The target was a GFA family protein from Myxococcota.

Target sequence: MKELLAQLEGGCHCGRVRFRVNVRAFEALDCNCSICAKKGFLHLIVEKADFELLQGELSTYTFGTGVAKHTFCRTCGIHAFYTPRSHPDGVDVNVRCLDGDALARFVVRPFDGQKWEENVGAIQGR

Starting binder sequence: GKLLLKFLLLDDDGNRMTMEGFYYYKDPSEKTRKAKIKDMEKEAEEYKKMDGVKKVFSYALFADPKDEGMNFFTMMEKAEKEIEKQMAAQ

Structure prediction before any mutation:
């Protein structure tokens, strides 16, 4: 387990969704797939033990197979975090939702989400 | 203690609707807990009246503060299983 570099808080725009996350690497993915791009979501994927929901009233959007559950603040619509299909034991946190200027601390790397299905076999074949 | 309220809506074709979701509070006051449960029950009744909503399932789970094994993730897992049980009983 990588050492803890920071413990940060974040949430939605209206304040109703609040969370805390343990950051062990300041790296985030910018996925170009349709839903990620439309959300403006910068991906910080962490273990469940590194994420704590403090409060929230959220709605869930699903499509296709329904495996990924895209949660968002029911009041202001911000997608602050969700459980991704690729990491069922983890939490995917939107770095844009971290308080303050936390995004400036991250190295953002592009990720080709259009090749998602091509890479799923390697993940599942572990 | 922790409070999780979970609900799920099915449309006429049996598909899960976007209005499904959950409310989670790490440590609400007793007054807040009771008010939020009442709010969910009222919301569920309103959903039952909406065109295109065939079924509404809900579950409220309150975890004793001393139950260290109950966190948001384990509570969500229990609530999802309970709702699946309710759906199977239909």
């Amino acid at each position: 387990m990588k050492e803890l570099l920071a413990q940060l808080e974040g949430g939605c725009h209206c304040g109703r969704v609040r969370f805390r996350v343990n950051v062990r690497a300041f790296e985030a993915l910018d996925c170009n797939c349709s839903i990620c791009a439309k959300k403006g979501f910068l991906h910080l994927i962490v273990e469940k033990a590194d994420f704590e929901l403090l409060q929230g009233e959220l709605s869930t959007y699903t499509f296709g197979t329904g495996v990924a559950k895209h949660t968002f603040c029911r009041t202001c619509g911000i997608h602050a975090f969700y459980t991704p299909r690729s990491h069922p034991d983890g939490v995917d946190v939107n770095v844009r939702c971290l308080d303050g200027d936390a995004l400036a601390r991250f190295v953002v790397r592009p990720f080709d989400g259009q090749k998602w299905e091509e890479n799923v076999g390697a993940i599942q074949g572990r | 203690g922790k409070l999780l309220l979970k609900f799920l809506l099915l449309d006429d074709d049996g598909n899960r609707m976007t209005m499904e979701g959950f409310y989670y509070y790490k440590d609400p006051s007793e007054k807040t807990r009771k008010a939020k449960i009442k709010d969910m029950e009222k919301e569920a009744e309103e959903y039952k009246k909406m065109d295109g909503v065939k079924k509404v399932f809900s579950y409220a789970l309150f975890a004793d503060p001393k139950d260290e094994g109950m966190n948001f993730f384990t509570m969500m897992e229990k609530a999802e299983k309970e709702i699946e049980k309710q759906m199977a009983a239909q």

All structures and effects on binding described here were predicted by a model, and none was measured.

The first candidate, E20Y+Y24S, was predicted to be detrimental to binding relative to the starting design, which served as the initial reference. Both positions lay on the binder's second strand. Glu20 had paired its backbone with target Thr60, while Tyr24 had paired with target Gly56 and rested against Leu53. The mutant could not be placed reliably on the target. Losing the ring at position 24 was a plausible cause, though neither mutation was tested alone.

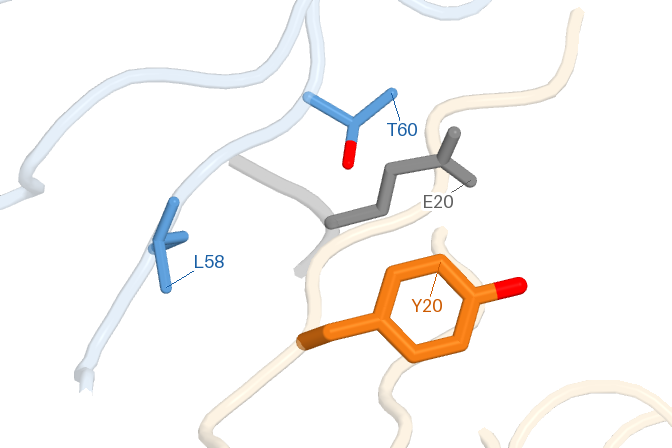
E20Y is overlaid on the reference pose near target Leu58 and Thr60, with the old side chain gray, the new one orange and target residues blue. Throughout, dashed lines are the polar contacts of just the one model drawn; some don't hold up in repeat predictions, and the text doesn't count them.

According to the model, G14N+M19G likely enhanced binding, and this candidate became the reference. Binder position 14, in a loop, made no lasting contact before or after. On the second strand, Met19 had made none either, and Gly19 only grazed target Ser59 and Thr60. These contacts did little to explain the gain.

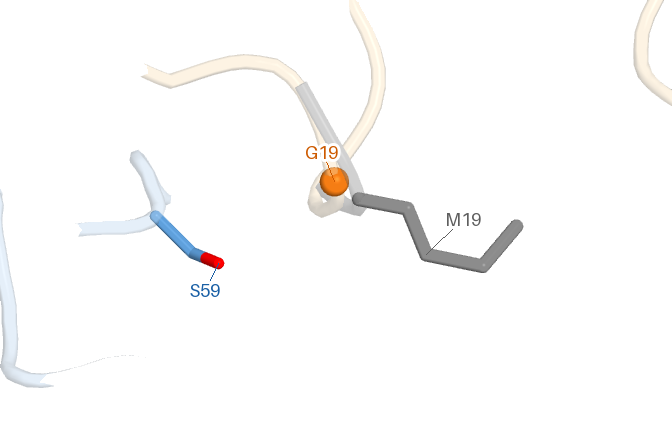
M19G is shown beside target Ser59.

The prediction for G21T+F22R placed it below the reference. Binder Phe22 had lain against target Leu58 and Thr71 and shared a backbone hydrogen bond with Leu58. In the mutant the binder shifted: Thr21 took over that bond, and Arg22 lay against target Glu57 and Arg74, whose positive charge may have repelled it. Binder Glu20 gained a salt bridge to target Arg74 but lost its pairing with Thr60, and binder Tyr23 lost its hydrogen bond to that arginine.

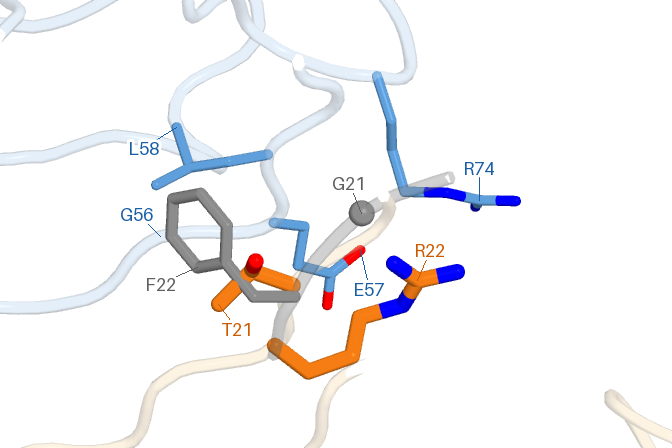
G21T+F22R is shown with target Gly56, Glu57, Leu58 and Arg74, with the old binder overlaid on the new pose.

With Y24K+Y25V, the design was expected to be a far poorer binder than the reference. On the second strand, Tyr24 had covered target Leu53 and Leu54, and Tyr25 had leaned on and hydrogen-bonded to target Glu57. No dependable arrangement emerged for the mutant. Lysine was presumably a poor cover for two leucines, and valine had no hydroxyl to offer the glutamate.

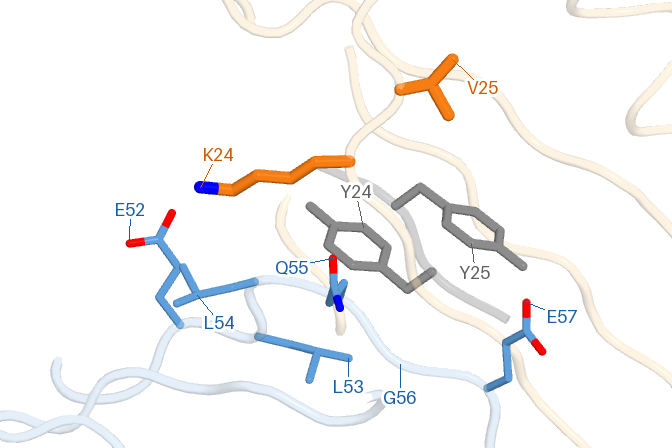
Y24K+Y25V is overlaid on the reference pose along target Glu52 through Glu57.

The predicted effect of Y24Q+Y25R was that binding became much weaker. The same two binder tyrosines were replaced, and again the model could not settle on a complex. Arginine could in principle have paired with target Glu57, so the result suggested that a complementary charge was not enough to make up for both rings.

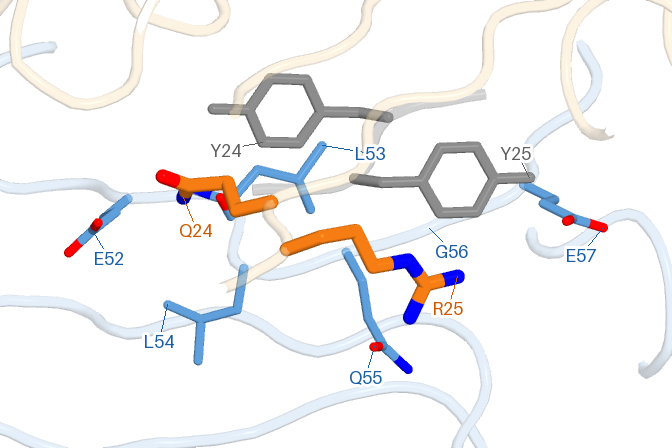
Y24Q+Y25R is overlaid on the reference pose beside target Glu52 through Glu57.

G19D+F73Y was computed to be detrimental to binding relative to the reference. Binder Asp19 brushed target Ser59 and Thr60 just as glycine had. On the binder's second helix, Phe73 had nestled against target Lys48, Phe51 and Val91, and tyrosine lost the contact with Phe51. A hydroxyl may have suited this largely nonpolar patch poorly, although the aspartate could also have been responsible.

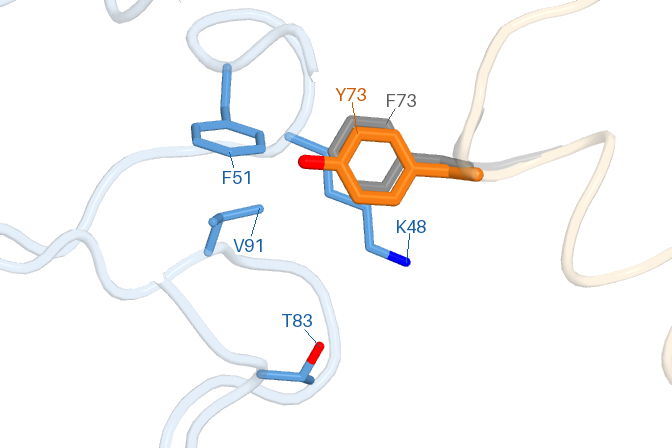
F73Y is shown among target Lys48, Phe51, Thr83 and Val91.

From what the model said, T18D+F22H likely enhanced binding greatly, and both mutations were carried forward. In the loop before the binder's second strand, Thr18 had only skimmed the target, whereas Asp18 lay against target Tyr61 and hydrogen-bonded to both the backbone and side chain of Thr62. Binder His22 kept phenylalanine's backbone bond and packing with target Leu58, exchanged Thr71 for Ser59, and added a hydrogen bond to Thr60. Nearby, the backbone of binder Gly19 and Glu20 found new bonds to target Ser59, and Gly19 another to Arg74, while Glu20's pairing with Thr60 disappeared. Polar groups seemed to suit this hydroxyl-rich stretch of the target, but the credit could not be divided between the two mutations.

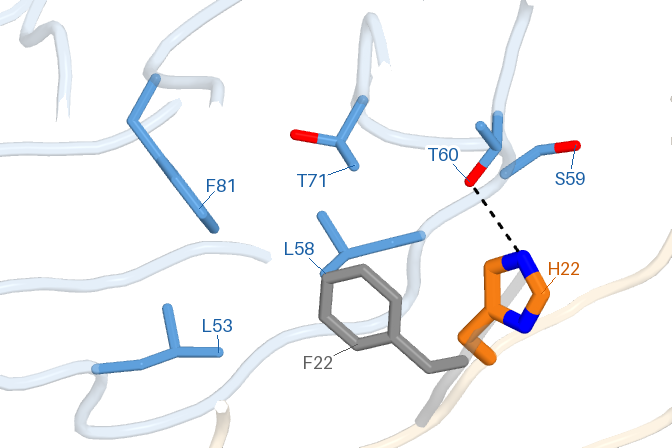
F22H is shown with target Leu53, Leu58, Ser59, Thr60, Thr71 and Phe81.

Modelling placed F7I+G21P about level with the reference, which was therefore retained. Position 7, on the binder's first strand, had no regular contact with the target in either form. Binder Pro21 pressed against target Arg74, which glycine had hardly reached, but three backbone hydrogen bonds from binder Gly19 and Glu20 to target Ser59 and Arg74 were lost. The new packing may have roughly offset them.

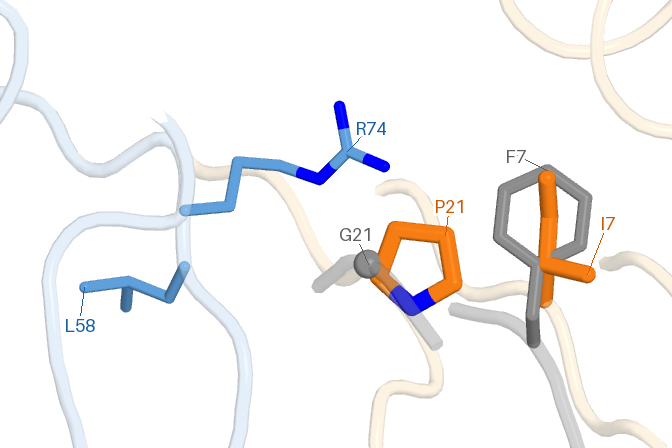
F7I+G21P is shown with target Leu58 and Arg74.

H22F+F73E gave what was predicted to be a much poorer binder than the reference. Restoring binder Phe22 kept the contacts with target Leu58 and brought back the pairing of binder Glu20 with target Thr60, while histidine's hydrogen bond and several nearby backbone bonds vanished. On the second helix, Glu73 touched only target Lys48, abandoning Phe51, Phe81 and Val91. Uncovering that hydrophobic patch probably contributed, despite the opposite charge on the nearby lysine.

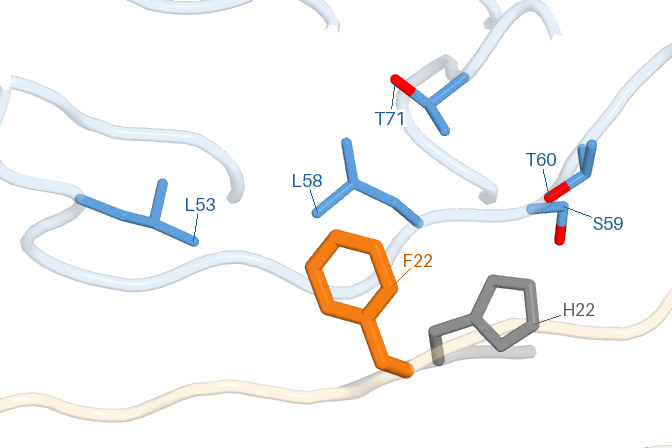
H22F is shown with target Leu53, Leu58, Ser59, Thr60 and Thr71.

The expected effect of G21P+Y24F was much weaker binding, and the mutant had no well-defined position on the target. Since Pro21 had been tolerated alongside F7I, suspicion fell on the hydroxyl removed from binder Tyr24. Its contacts did not explain this, because phenylalanine should have been able both to cover target Leu53 and Leu54 and to keep the backbone bond to Gly56.

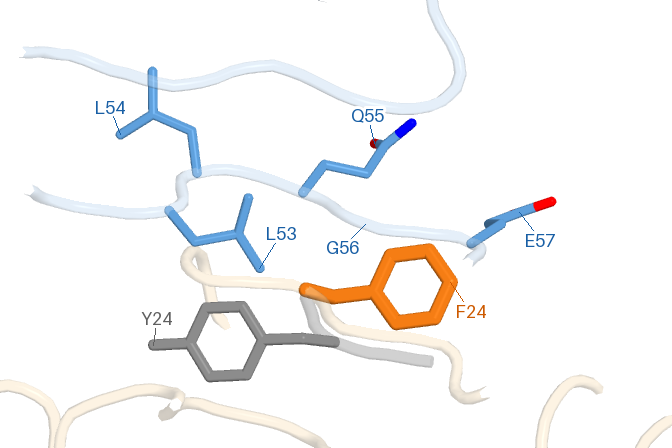
Y24F is overlaid on the reference pose beside target Leu53 through Glu57.

H22W+Y47S was predicted to be highly detrimental relative to the reference. Binder Trp22 kept the hydrogen bonds to target Leu58 and Thr60 but no longer fitted closely against Leu58 or Ser59, and binder Gly19 lost its bond to that serine. On the binder's first helix, Tyr47 had hydrogen-bonded to target Arg74, whereas Ser47 made no lasting contact. Either the bulky indole or the shortened helix side chain could have accounted for the drop.

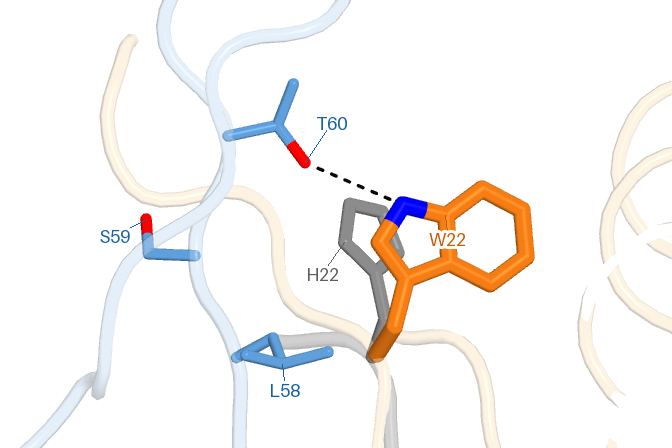
H22W is shown beside target Leu58, Ser59 and Thr60.

By the model's account, E20R+F72L likely diminished binding sharply, leaving no trustworthy complex to inspect. Binder Glu20 had bonded through its backbone to target Ser59 and Arg74, and Phe72, on the binder's second helix, had sat against target Leu53, Leu58 and Phe81. Arginine may have been repelled by target Arg74, and leucine may have filled the hydrophobic site less well than a ring.

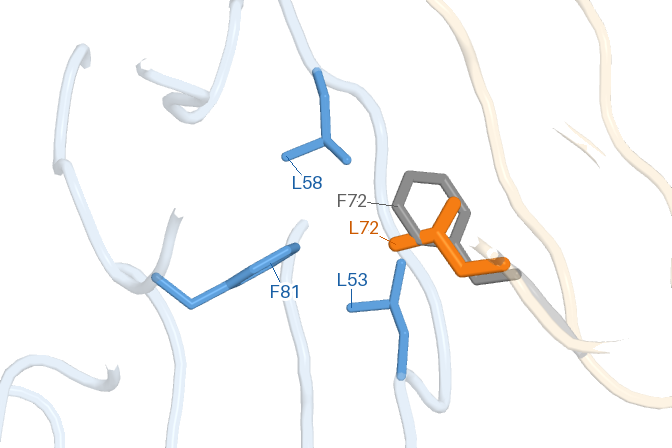
F72L is shown among target Leu53, Leu58 and Phe81.

The prediction put G21P+F72Y above the reference, and it became the new one. Binder Tyr72 kept the ring contacts with target Leu53, Leu58 and Phe81, and binder Pro21 again met target Arg74. The same three backbone bonds were lost as with F7I+G21P, but this time binder Gly19 gained a backbone pairing with target Thr60. The comparison hinted that tyrosine helped, alone or together with proline, although its hydroxyl showed no bond to the target.

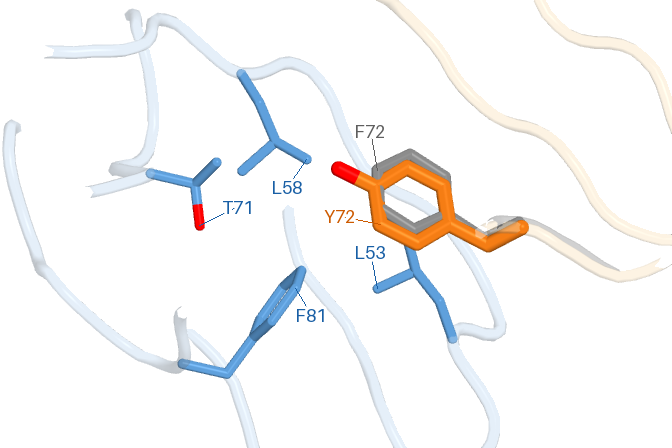
F72Y is shown with target Leu53, Leu58, Thr71 and Phe81.

With K26G+E77Q, the design was modelled as a far poorer binder than the reference, and its placement became uncertain. Lys26, on the binder's second strand, had formed a salt bridge with target Glu52 and a backbone pairing with Leu54, lying against both despite the like charge of target Arg20 nearby. Glu77, on the second helix, had merely brushed target Lys48. The lysine thus seemed the larger loss, as glycine removed its charge and packing and could also have loosened the strand.

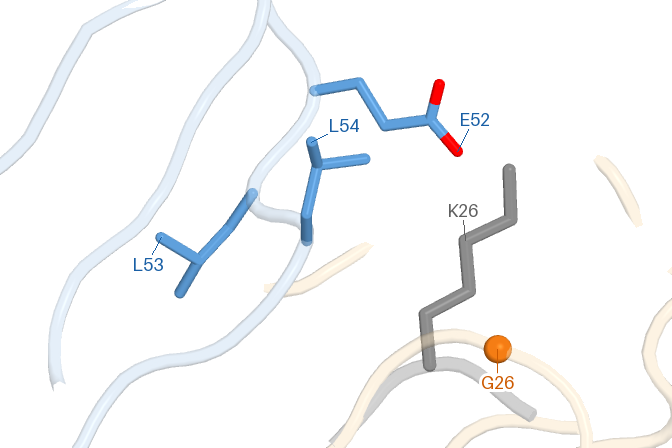
K26G is overlaid on the reference pose near target Glu52, Leu53 and Leu54.

The computed effect of H22W+Y25R was that binding grew much weaker. Binder His22 had held target Leu58 through both backbone and ring, and binder Tyr25 had lain along target Gln55 and Glu57, hydrogen-bonding to the latter. The model found no convincing way to seat the mutant. Each mutation had already appeared in a candidate that fared badly, so both were suspect, but neither was isolated.

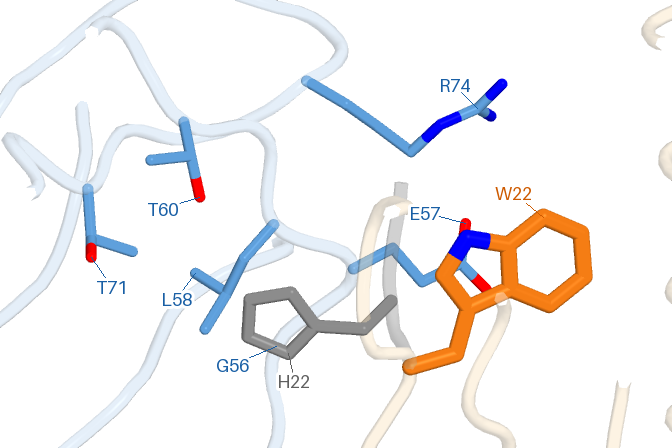
H22W is shown with target Gly56, Glu57, Leu58, Thr60, Thr71 and Arg74.

Relative to the reference, E20R+K36E was expected to be strongly detrimental to binding. Binder position 20 made only glancing contacts around target Leu58 to Thr60, extending to Thr62 as arginine. The clearer change was on the binder's first helix, where Lys36 had formed a salt bridge with target Glu57 and Glu36 now set one negative charge beside another. That reversal was a likely contributor, though Arg20 had also featured in an earlier large loss.

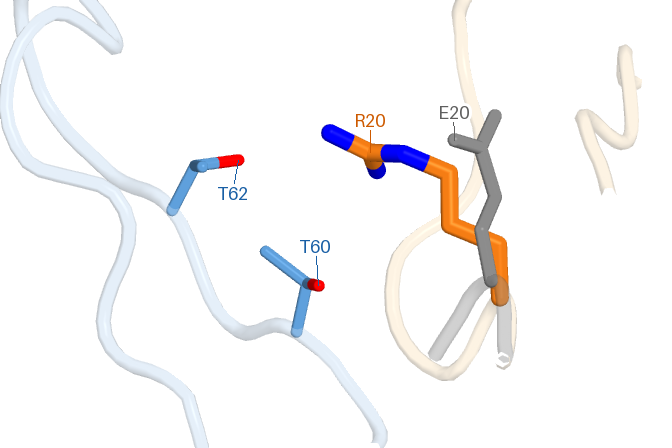
E20R is shown near target Thr60 and Thr62.

The model indicated that Y23E+Y72M likely diminished binding greatly, and it gave no reliable bound arrangement. On the binder's second strand, Tyr23 had spanned target Glu57 and Arg74 and hydrogen-bonded to the arginine. Glutamate removed that ring and may have been repelled by Glu57. Methionine at binder position 72 removed a second ring, the one facing target Leu53, Leu58 and Phe81.

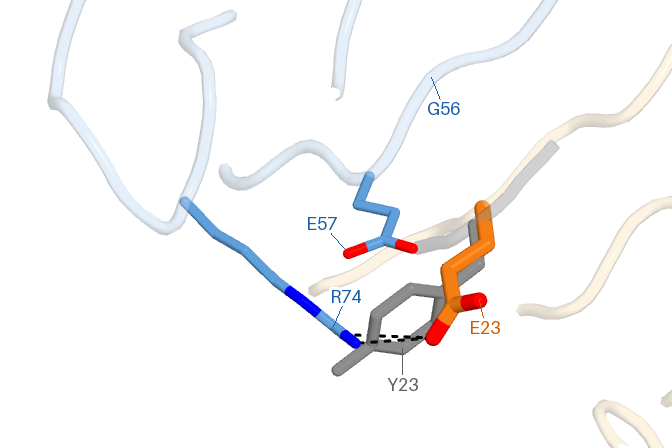
Y23E is shown beside target Gly56, Glu57 and Arg74.

D18N+H22Y was predicted to stand about level with the reference and was not adopted. Binder Asn18 kept the contacts with target Tyr61 and the Thr62 backbone and added a bond to the Thr62 side chain. Binder Tyr22 held target Leu58 as histidine had and also reached Thr71. In this pairing, neither the negative charge at 18 nor histidine itself at 22 appeared essential.

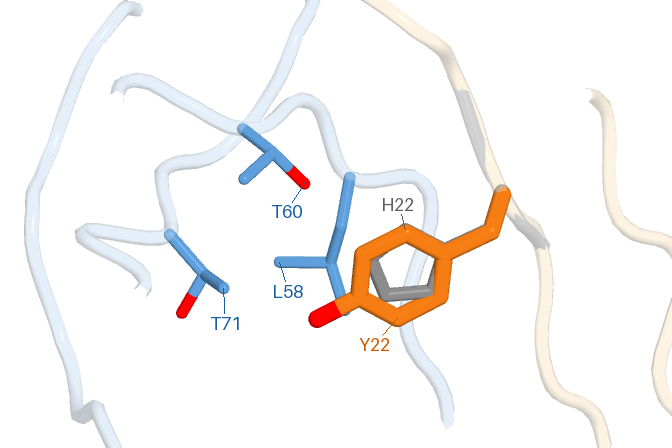
H22Y is shown with target Leu58, Thr60 and Thr71.

The best design overall was the one produced by G21P+F72Y, which carried G14N+T18D+M19G+G21P+F22H+F72Y in all. Its interface was modelled with confidence, and it was predicted to bind far better than the starting design.

Final binder sequence: GKLLLKFLLLDDDNNRMDGEPHYYYKDPSEKTRKAKIKDMEKEAEEYKKMDGVKKVFSYALFADPKDEGMNYFTMMEKAEKEIEKQMAAQ

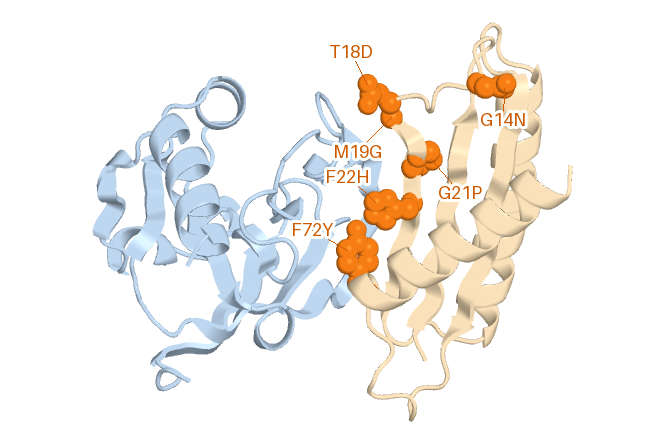
The final complex is shown with the target pale blue, the binder pale orange and the side chains that differ from the start as orange spheres.

Taken together, the predictions favored a binder strand that paired its backbone with target Leu54, Gly56, Leu58 and Thr60, through binder positions 26, 24, 22 and 19 respectively. Because mutations came in pairs, the side-chain preferences were inferences. Along that strand they pointed to tyrosine at 24 over target Leu53 and Leu54, tyrosines at 23 and 25 to hydrogen-bond with target Arg74 and Glu57, and a single ring such as histidine or tyrosine at 22 against target Leu58. Aspartate or asparagine at 18 suited target Tyr61 and Thr62, while glycine at 19 and proline at 21 were accommodated.

The predictions also favored aromatic cover from the binder's second helix, with tyrosine at 72 facing target Leu53, Leu58 and Phe81 and phenylalanine at 73 facing target Lys48, Phe51 and Val91. Complementary charges completed the interface, as binder Lys26, Lys36 and Glu43 met target Glu52, Glu57 and Arg74 respectively. The disfavored candidates were those that replaced any of the three strand tyrosines, removed or reversed either lysine's charge, shortened Tyr47, put arginine at 20 or 22 or tryptophan at 22, took the ring from 72, or made 73 more polar.